Biochemist: The target is the UPF0102 protein A2Y22_02445 from Eubacteriales: MNKRKIGGEAEEVAAKYLESKGYKIVEKNYNCSFGEIDIIARKDGFFIFIEVKYRRDLSYGYPVEAVTYSKQKVIRKVATLYIKHKNLIFEKNFRFDVVGILGELEFPTISLIENAF

The starting binder is a nanobody: QVQLQESGGGLVQAGGSLRLSCAASGTIFSTNAVGWYRQAPGKEREFVATISLIGNTYYADSVKGRFTISRDNAKNTVYLQMNSLKPEDTAVYYCAVFIVDDSTVLRILVYWGQGTQVTVSS

A model of the two together, with the target as the first chain:
Amino acid sequence: MNKRKIGGEAEEVAAKYLESKGYKIVEKNYNCSFGEIDIIARKDGFFIFIEVKYRRDLSYGYPVEAVTYSKQKVIRKVATLYIKHKNLIFEKNFRFDVVGILGELEFPTISLIENAF
Amino acid sequence: QVQLQESGGGLVQAGGSLRLSCAASGTIFSTNAVGWYRQAPGKEREFVATISLIGNTYYADSVKGRFTISRDNAKNTVYLQMNSLKPEDTAVYYCAVFIVDDSTVLRILVYWGQGTQVTVSS
């Protein structure tokens, strides 16, 4: 199975889950030369940058376990660029959420950590 | 420290034009979004126009088509060209720079200039 197809399917599962929790999806798969952000959304006056982590099984740990410090720095740098490029001068509050997806995508276990880092 | 200085305000007849300038030190305008706001007496400060890091512009509906924001990185200066001025445009105009701060939580810090008065007579 193509790893990019599985990643895209996991992100769609995450997007639907987030919408069910009241998130309004703004953009998916934002890329720049520094890295990428999987999902960008709004909820309750927050502008939210979301990392999606998918594991089929527990051999790599739980999906919502800490995003590495190195990955956090990349995500923050990409978010900073996104804010400047999209001119988000009216947004007062920003945060970083993590969606962890475990198991088969047809029957996933989904965890959400708000303000994860 | 961010220091912003507006200029170009004054008295003008309705239908006339003015060009506002906002000067800053360093490279602050080439690395950050910049905007113009205005405040009429007794009213809250309101958004007028902004230009993003990459040059995308956005305008309040009340000024769209009449006002143009632009940036000259060589002079570290941002302009607001105001055409077809109306008495309703009378206000103190403020330059603002929007700095993304990630030192603790990710947030936008706004730095304001002193303001320049624009008065449009009928």

Where do they meet?

Structural biologist: Mainly along a target helix, Arg76 to Lys86, the following loop with Asn87, Ile89 and Phe90, and the strand residues Phe49, Phe94 and Phe96. The binder's CDR3 loop covers the hydrophobic patch between helix and strands, while CDR2 meets the helix end and adjoining loop. Numbering is sequential along each chain, with no antibody scheme. All structures and outcomes here are computed, not measured.

Biochemist: What does L106Q do in the binder's CDR3?

Structural biologist: Predicted affinity decreases sharply. Leu106 nestles among the target's Phe49, Ile83, Phe94 and Phe96, and with glutamine no reliable binding arrangement emerges. A polar amide probably suits this oily patch poorly.

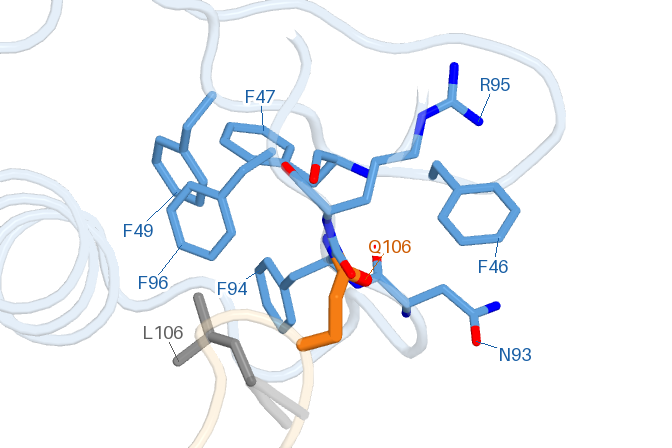
L106Q overlaid on the earlier pose near target Phe49, Phe94 and Phe96, with the old side chain gray, the new orange and target residues blue. Here and below, any dashes link polar atoms that lie close in one sampled model; the description keeps to bonds found in a majority of the models.

Biochemist: And T31F+N32Y+D102H, across CDR1 and CDR3?

Structural biologist: A large predicted loss. Thr31 makes a backbone hydrogen bond to target Lys84, which Asn32 grazes, and Asp102 forms a salt bridge with target Arg76. The variant cannot be placed with confidence. Removing the negative charge may matter, but the replacements are not separated.

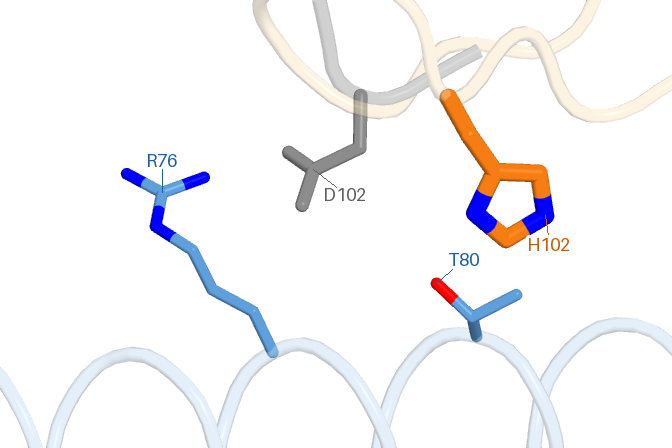
D102H on the earlier pose, beside target Arg76 and Thr80.

Biochemist: How does V100S in CDR3 fare?

Structural biologist: It is expected to hurt badly. Val100 rests against Thr80, Ile83 and Lys84 on the target helix. Serine leaves the pose uncertain, plausibly because it is too small and polar to cover that surface.

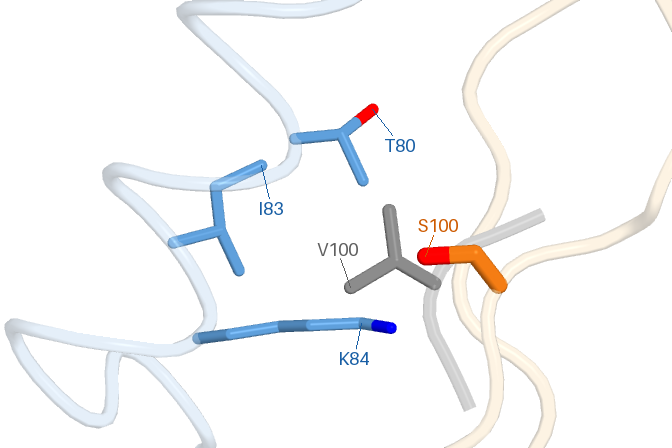
V100S on the earlier pose, with target Thr80, Ile83 and Lys84.

Biochemist: What about L53I in CDR2?

Structural biologist: Predicted affinity increases. Leucine contacts target Lys84, while isoleucine also reaches His85. Branching nearer the backbone may fit the helix end better. This variant becomes the template, the best design so far, on which further replacements are made.

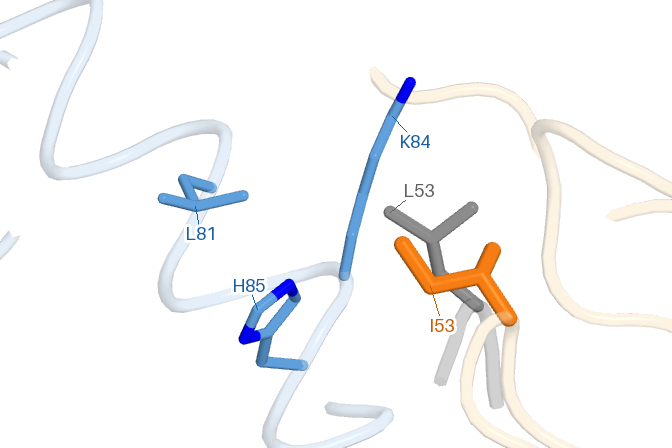
L53I beside target Leu81, Lys84 and His85.

Biochemist: And next door, S52G?

Structural biologist: Predicted binding is much weaker. Serine sits against target Asn87, which glycine hardly reaches. Binder Tyr58 picks up Asn87, but Asp102 trades its salt bridge for a hydrogen bond to target Thr80, and Ile108 leaves target Ile83. The cost may lie in those CDR3 shifts.

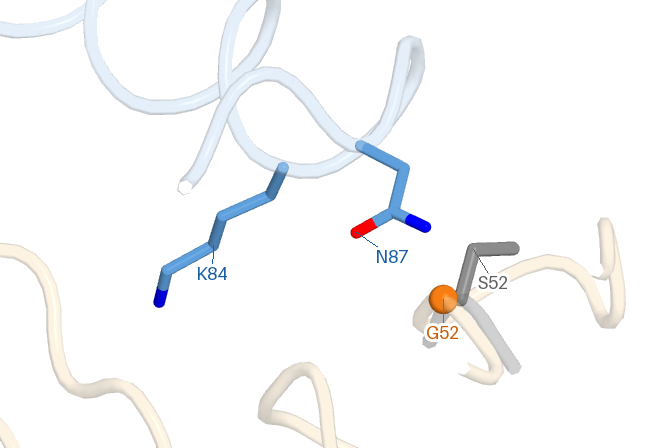
S52G near target Lys84 and Asn87.

Biochemist: What happens with L106G?

Structural biologist: A steep predicted loss follows. Glycine removes the side chain that fills the target's phenylalanine-rich patch, and no dependable pose remains. Lost packing and a floppier loop could both contribute.

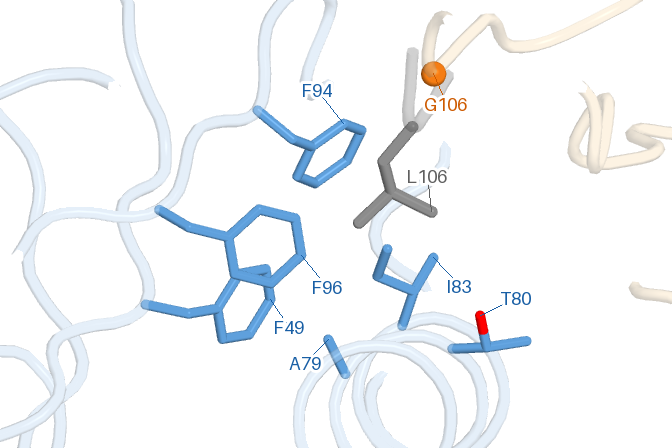
L106G on the earlier pose, facing target Phe49, Ile83, Phe94 and Phe96.

Biochemist: How about I51Y in CDR2?

Structural biologist: Predicted affinity decreases greatly. Ile51 only brushes target Asn87, and the tyrosine variant has no clear placement. So slight a contact does not explain the loss.

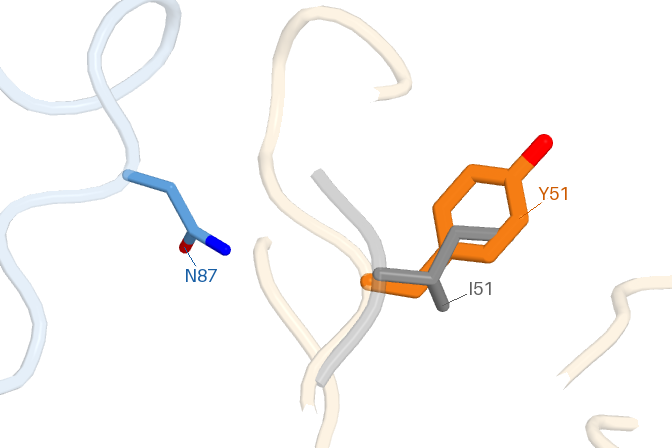
I51Y on the earlier pose, near target Asn87.

Biochemist: And L106E?

Structural biologist: This is expected to hurt severely. Leucine's fit against the target's aromatic rings gives way to an unresolved pose. Burying a carboxylate there is probably costly, and glutamine, glycine and glutamate together suggest a need for hydrophobic bulk.

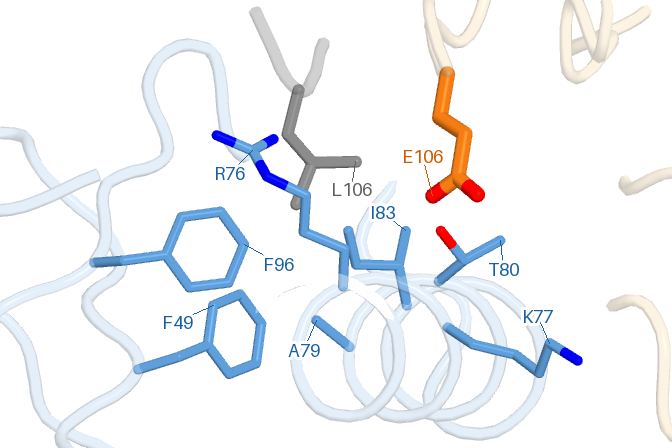
L106E on the earlier pose, among target Phe49, Ile83 and Phe96.

Biochemist: What comes of S52L+V100T+R107M?

Structural biologist: Far weaker predicted binding. In the template, Ser52 meets target Asn87, Val100 lies on the helix, and CDR3's Arg107 skims target Phe94. The variant has no trustworthy pose. Threonine keeps valine's shape while adding polarity, but any of the replacements could be responsible.

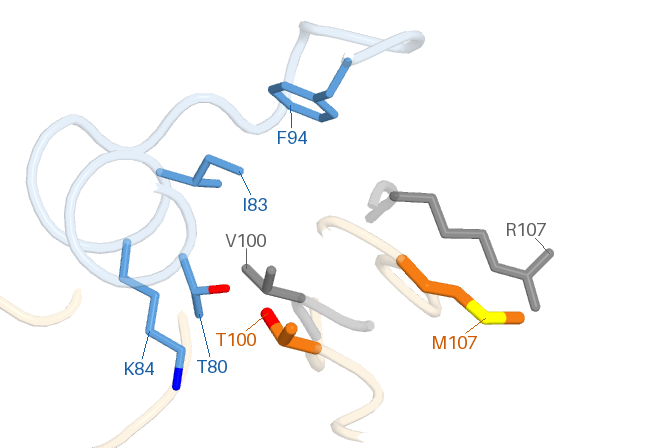
V100T+R107M on the earlier pose, with target Thr80, Ile83, Lys84 and Phe94.

Biochemist: And I54A+F98G+D102G, across CDR2 and CDR3?

Structural biologist: The predicted loss is large. Ile54 lightly touches target His85, Phe98 leans on target Ile89, and Asp102 pairs with target Arg76. Trimming them all leaves the complex poorly defined, presumably by removing packing and charge pairing together.

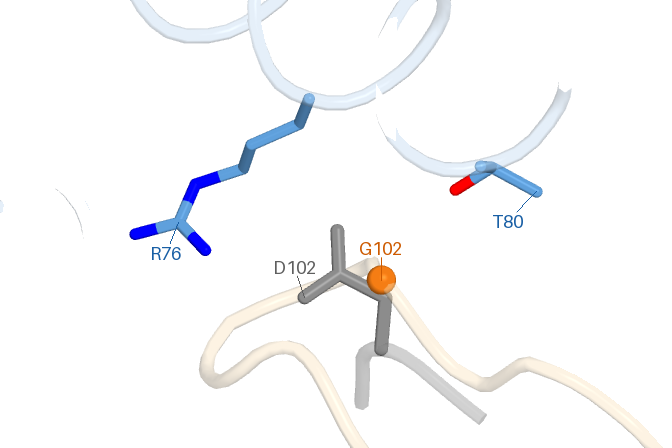
D102G beside target Arg76 and Thr80.

Biochemist: What does N56S+D102T+R107L do?

Structural biologist: Predicted affinity decreases markedly. CDR2's Asn56 and CDR3's Arg107 make only glancing contact with target Asn87 and Phe94, respectively, and the variant finds no convincing pose. Threonine cannot keep Asp102's salt bridge, a possible cause that is not isolated here.

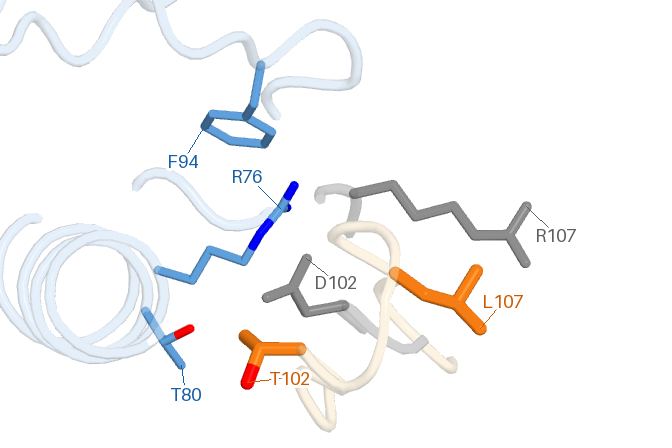
D102T+R107L with target Arg76, Thr80 and Phe94.

Biochemist: How about N56H?

Structural biologist: Predicted binding is essentially unchanged. Histidine, like asparagine, just grazes target Asn87, so this edge position appears to tolerate the ring without benefit. The template keeps Asn56.

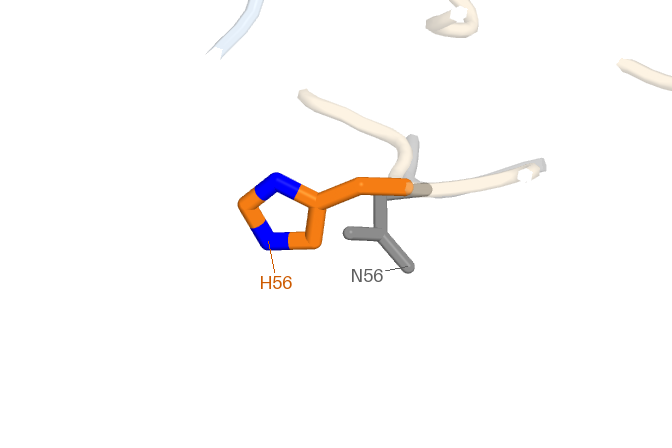
N56H, with no target residue close enough to draw.

Biochemist: And I53E?

Structural biologist: A heavy predicted loss. Glutamate retains isoleucine's contacts with target Lys84 and His85 and even adds a hydrogen bond to His85. The contacts alone do not account for this, though stripping water from a charged group may cost more than the bond repays.

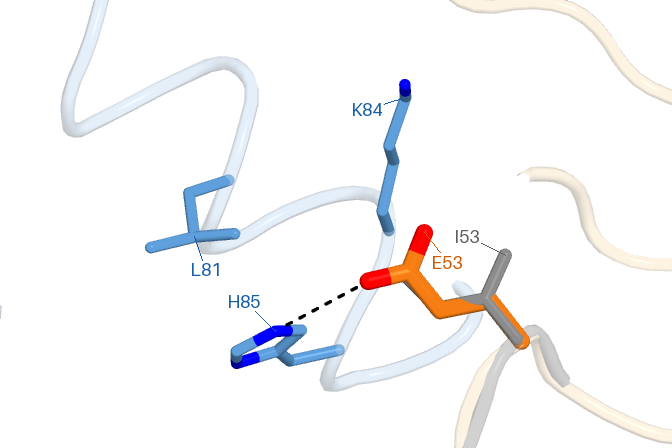
I53E near target Leu81, Lys84 and His85.

Biochemist: What about Y58Q in CDR2?

Structural biologist: It is expected to help. In the template, Tyr58 lies against target Phe90, whereas glutamine only skims that ring and Asn87. Reduced contact offers no obvious explanation for the gain. Y58Q joins L53I in the template.

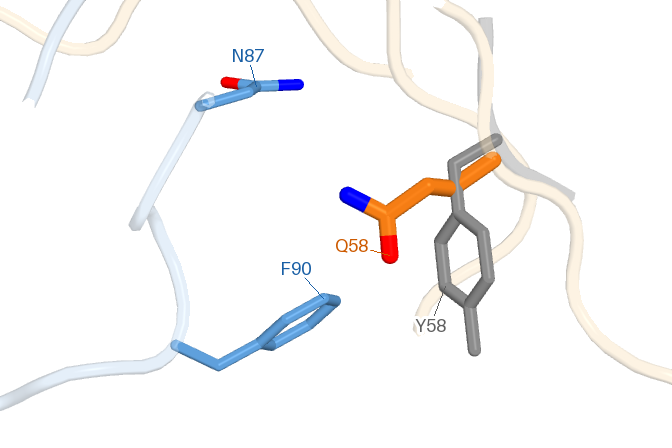
Y58Q beside target Asn87 and Phe90.

Biochemist: How does F98L+D102K+I108G fare, all in CDR3?

Structural biologist: Predicted binding is far weaker. Phe98 covers target Ile89, Ile108 spans target Ile83, Ile89 and Phe94, and the variant cannot be positioned reliably. It sheds hydrophobic bulk and puts a positive charge where Asp102 pairs with target Arg76. Either could be harmful.

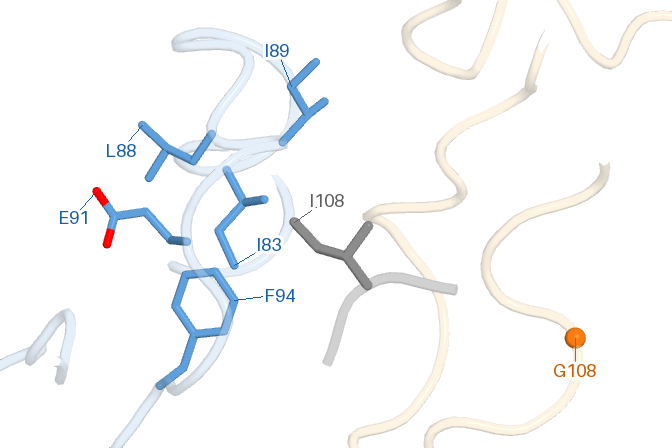
I108G on the earlier pose, near target Ile83, Ile89 and Phe94.

Biochemist: And I51V+D102E+I108L?

Structural biologist: Predicted affinity decreases steeply. Position 51 still scarcely meets target Asn87. Glu102 rests on target Thr80 without the Arg76 salt bridge, and Leu108 keeps target Ile89 but loses Ile83 and Phe94. These replacements are chemically conservative, so length and branching seem to matter, although their individual shares are unknown.

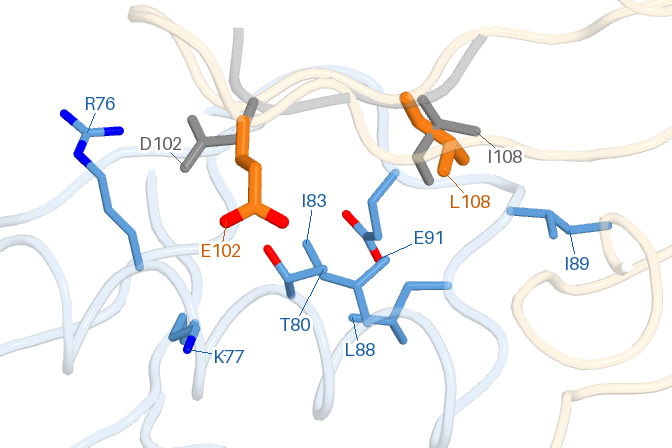
D102E+I108L with target Arg76, Thr80, Ile83 and Ile89.

Biochemist: What does I51Y do on the current template?

Structural biologist: It again brings a large predicted loss. This time there is a pose, in which tyrosine brushes target Asn87 as isoleucine does, and binder Gln58 gains a hydrogen bond to Asn87's backbone. Neither explains the result. Perhaps the ring disturbs the nanobody's own packing.

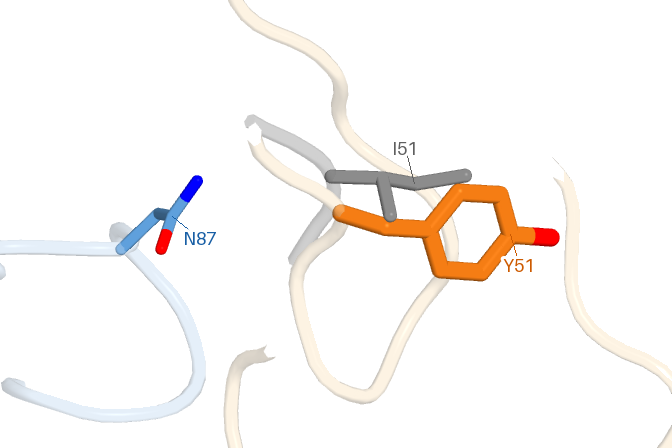
I51Y next to target Asn87.

Biochemist: And S52G+I53M+Q58I?

Structural biologist: Predicted binding is stronger, and this becomes the template. Met53 keeps target Lys84 and His85, while Ile58 settles against target Phe90, which glutamine only skims. Gly52 draws away from target Asn87, and Thr50 loses its hydrogen bond there. However, binder Asn56 gains backbone-mediated hydrogen bonds with His85 and Asn87, and Asp102 adds packing against target Arg76. Since S52G alone is expected to hurt on an earlier template, its effect may depend on its neighbours. No single replacement can take the credit.

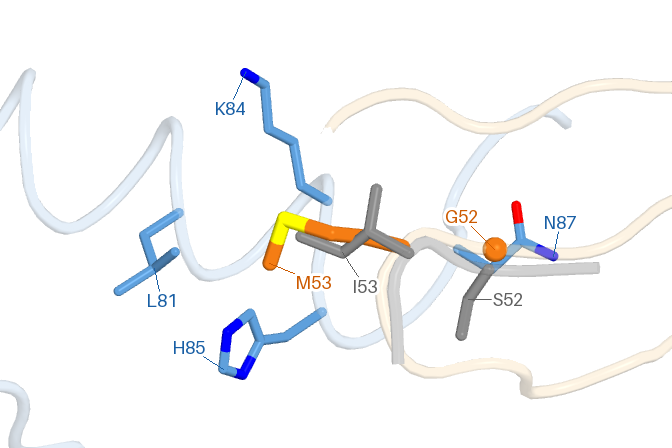
S52G+I53M with target Leu81, Lys84, His85 and Asn87.

Biochemist: What about R107M?

Structural biologist: Predicted affinity decreases substantially. Arginine hardly touches target Phe94, and methionine makes no consistent target contact, yet Asp102 loses both its packing and its salt bridge with target Arg76. Arg107 may therefore support the shape of CDR3, and it stays.

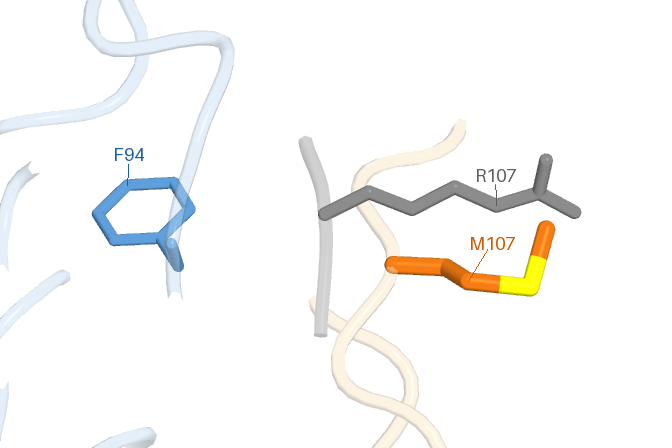
R107M near target Phe94.

Biochemist: Which design is best overall?

Structural biologist: The one carrying S52G+L53M+Y58I relative to the start. Its predicted binding is far stronger than the starting nanobody's, and its interface is modelled with confidence: QVQLQESGGGLVQAGGSLRLSCAASGTIFSTNAVGWYRQAPGKEREFVATIGMIGNTIYADSVKGRFTISRDNAKNTVYLQMNSLKPEDTAVYYCAVFIVDDSTVLRILVYWGQGTQVTVSS

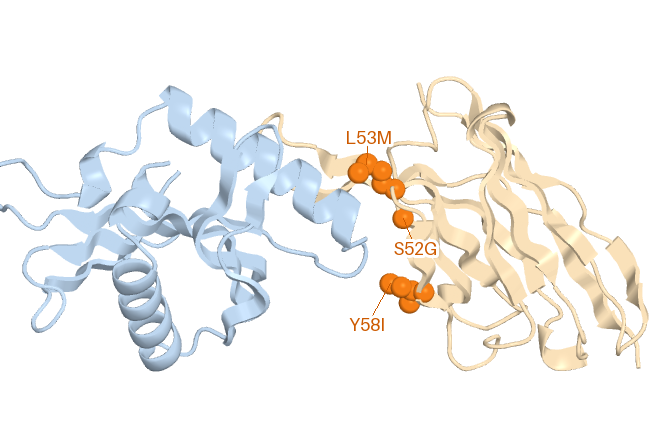
The final complex, target pale blue and binder pale orange, with side chains that differ from the start as orange spheres.

Biochemist: So what does this target want from a binder?

Structural biologist: The predictions favor hydrophobic CDR3 side chains of the appropriate shape: Leu106 in the target's aromatic patch, Val100 on its helix, Ile108 against its Ile83 and Phe94, and Phe98 on its Ile89. Single replacements support the first two, while the others rest on contacts and combined variants. Asp102 pairing with target Arg76 also looks important, as losing that bridge repeatedly accompanies predicted losses, though Asp102 is never replaced alone.

The predicted gains come from CDR2. They favor isoleucine or methionine at 53 against target Lys84 and His85, and either glutamine at 58 or, together with Gly52 and Met53, isoleucine against target Phe90. In the binder, the predictions argue against polar residues or glycine at 106, serine at 100, glutamate at 53 and Gly52 on its own. They also favor keeping Ile51 and Arg107, however little those residues touch the target.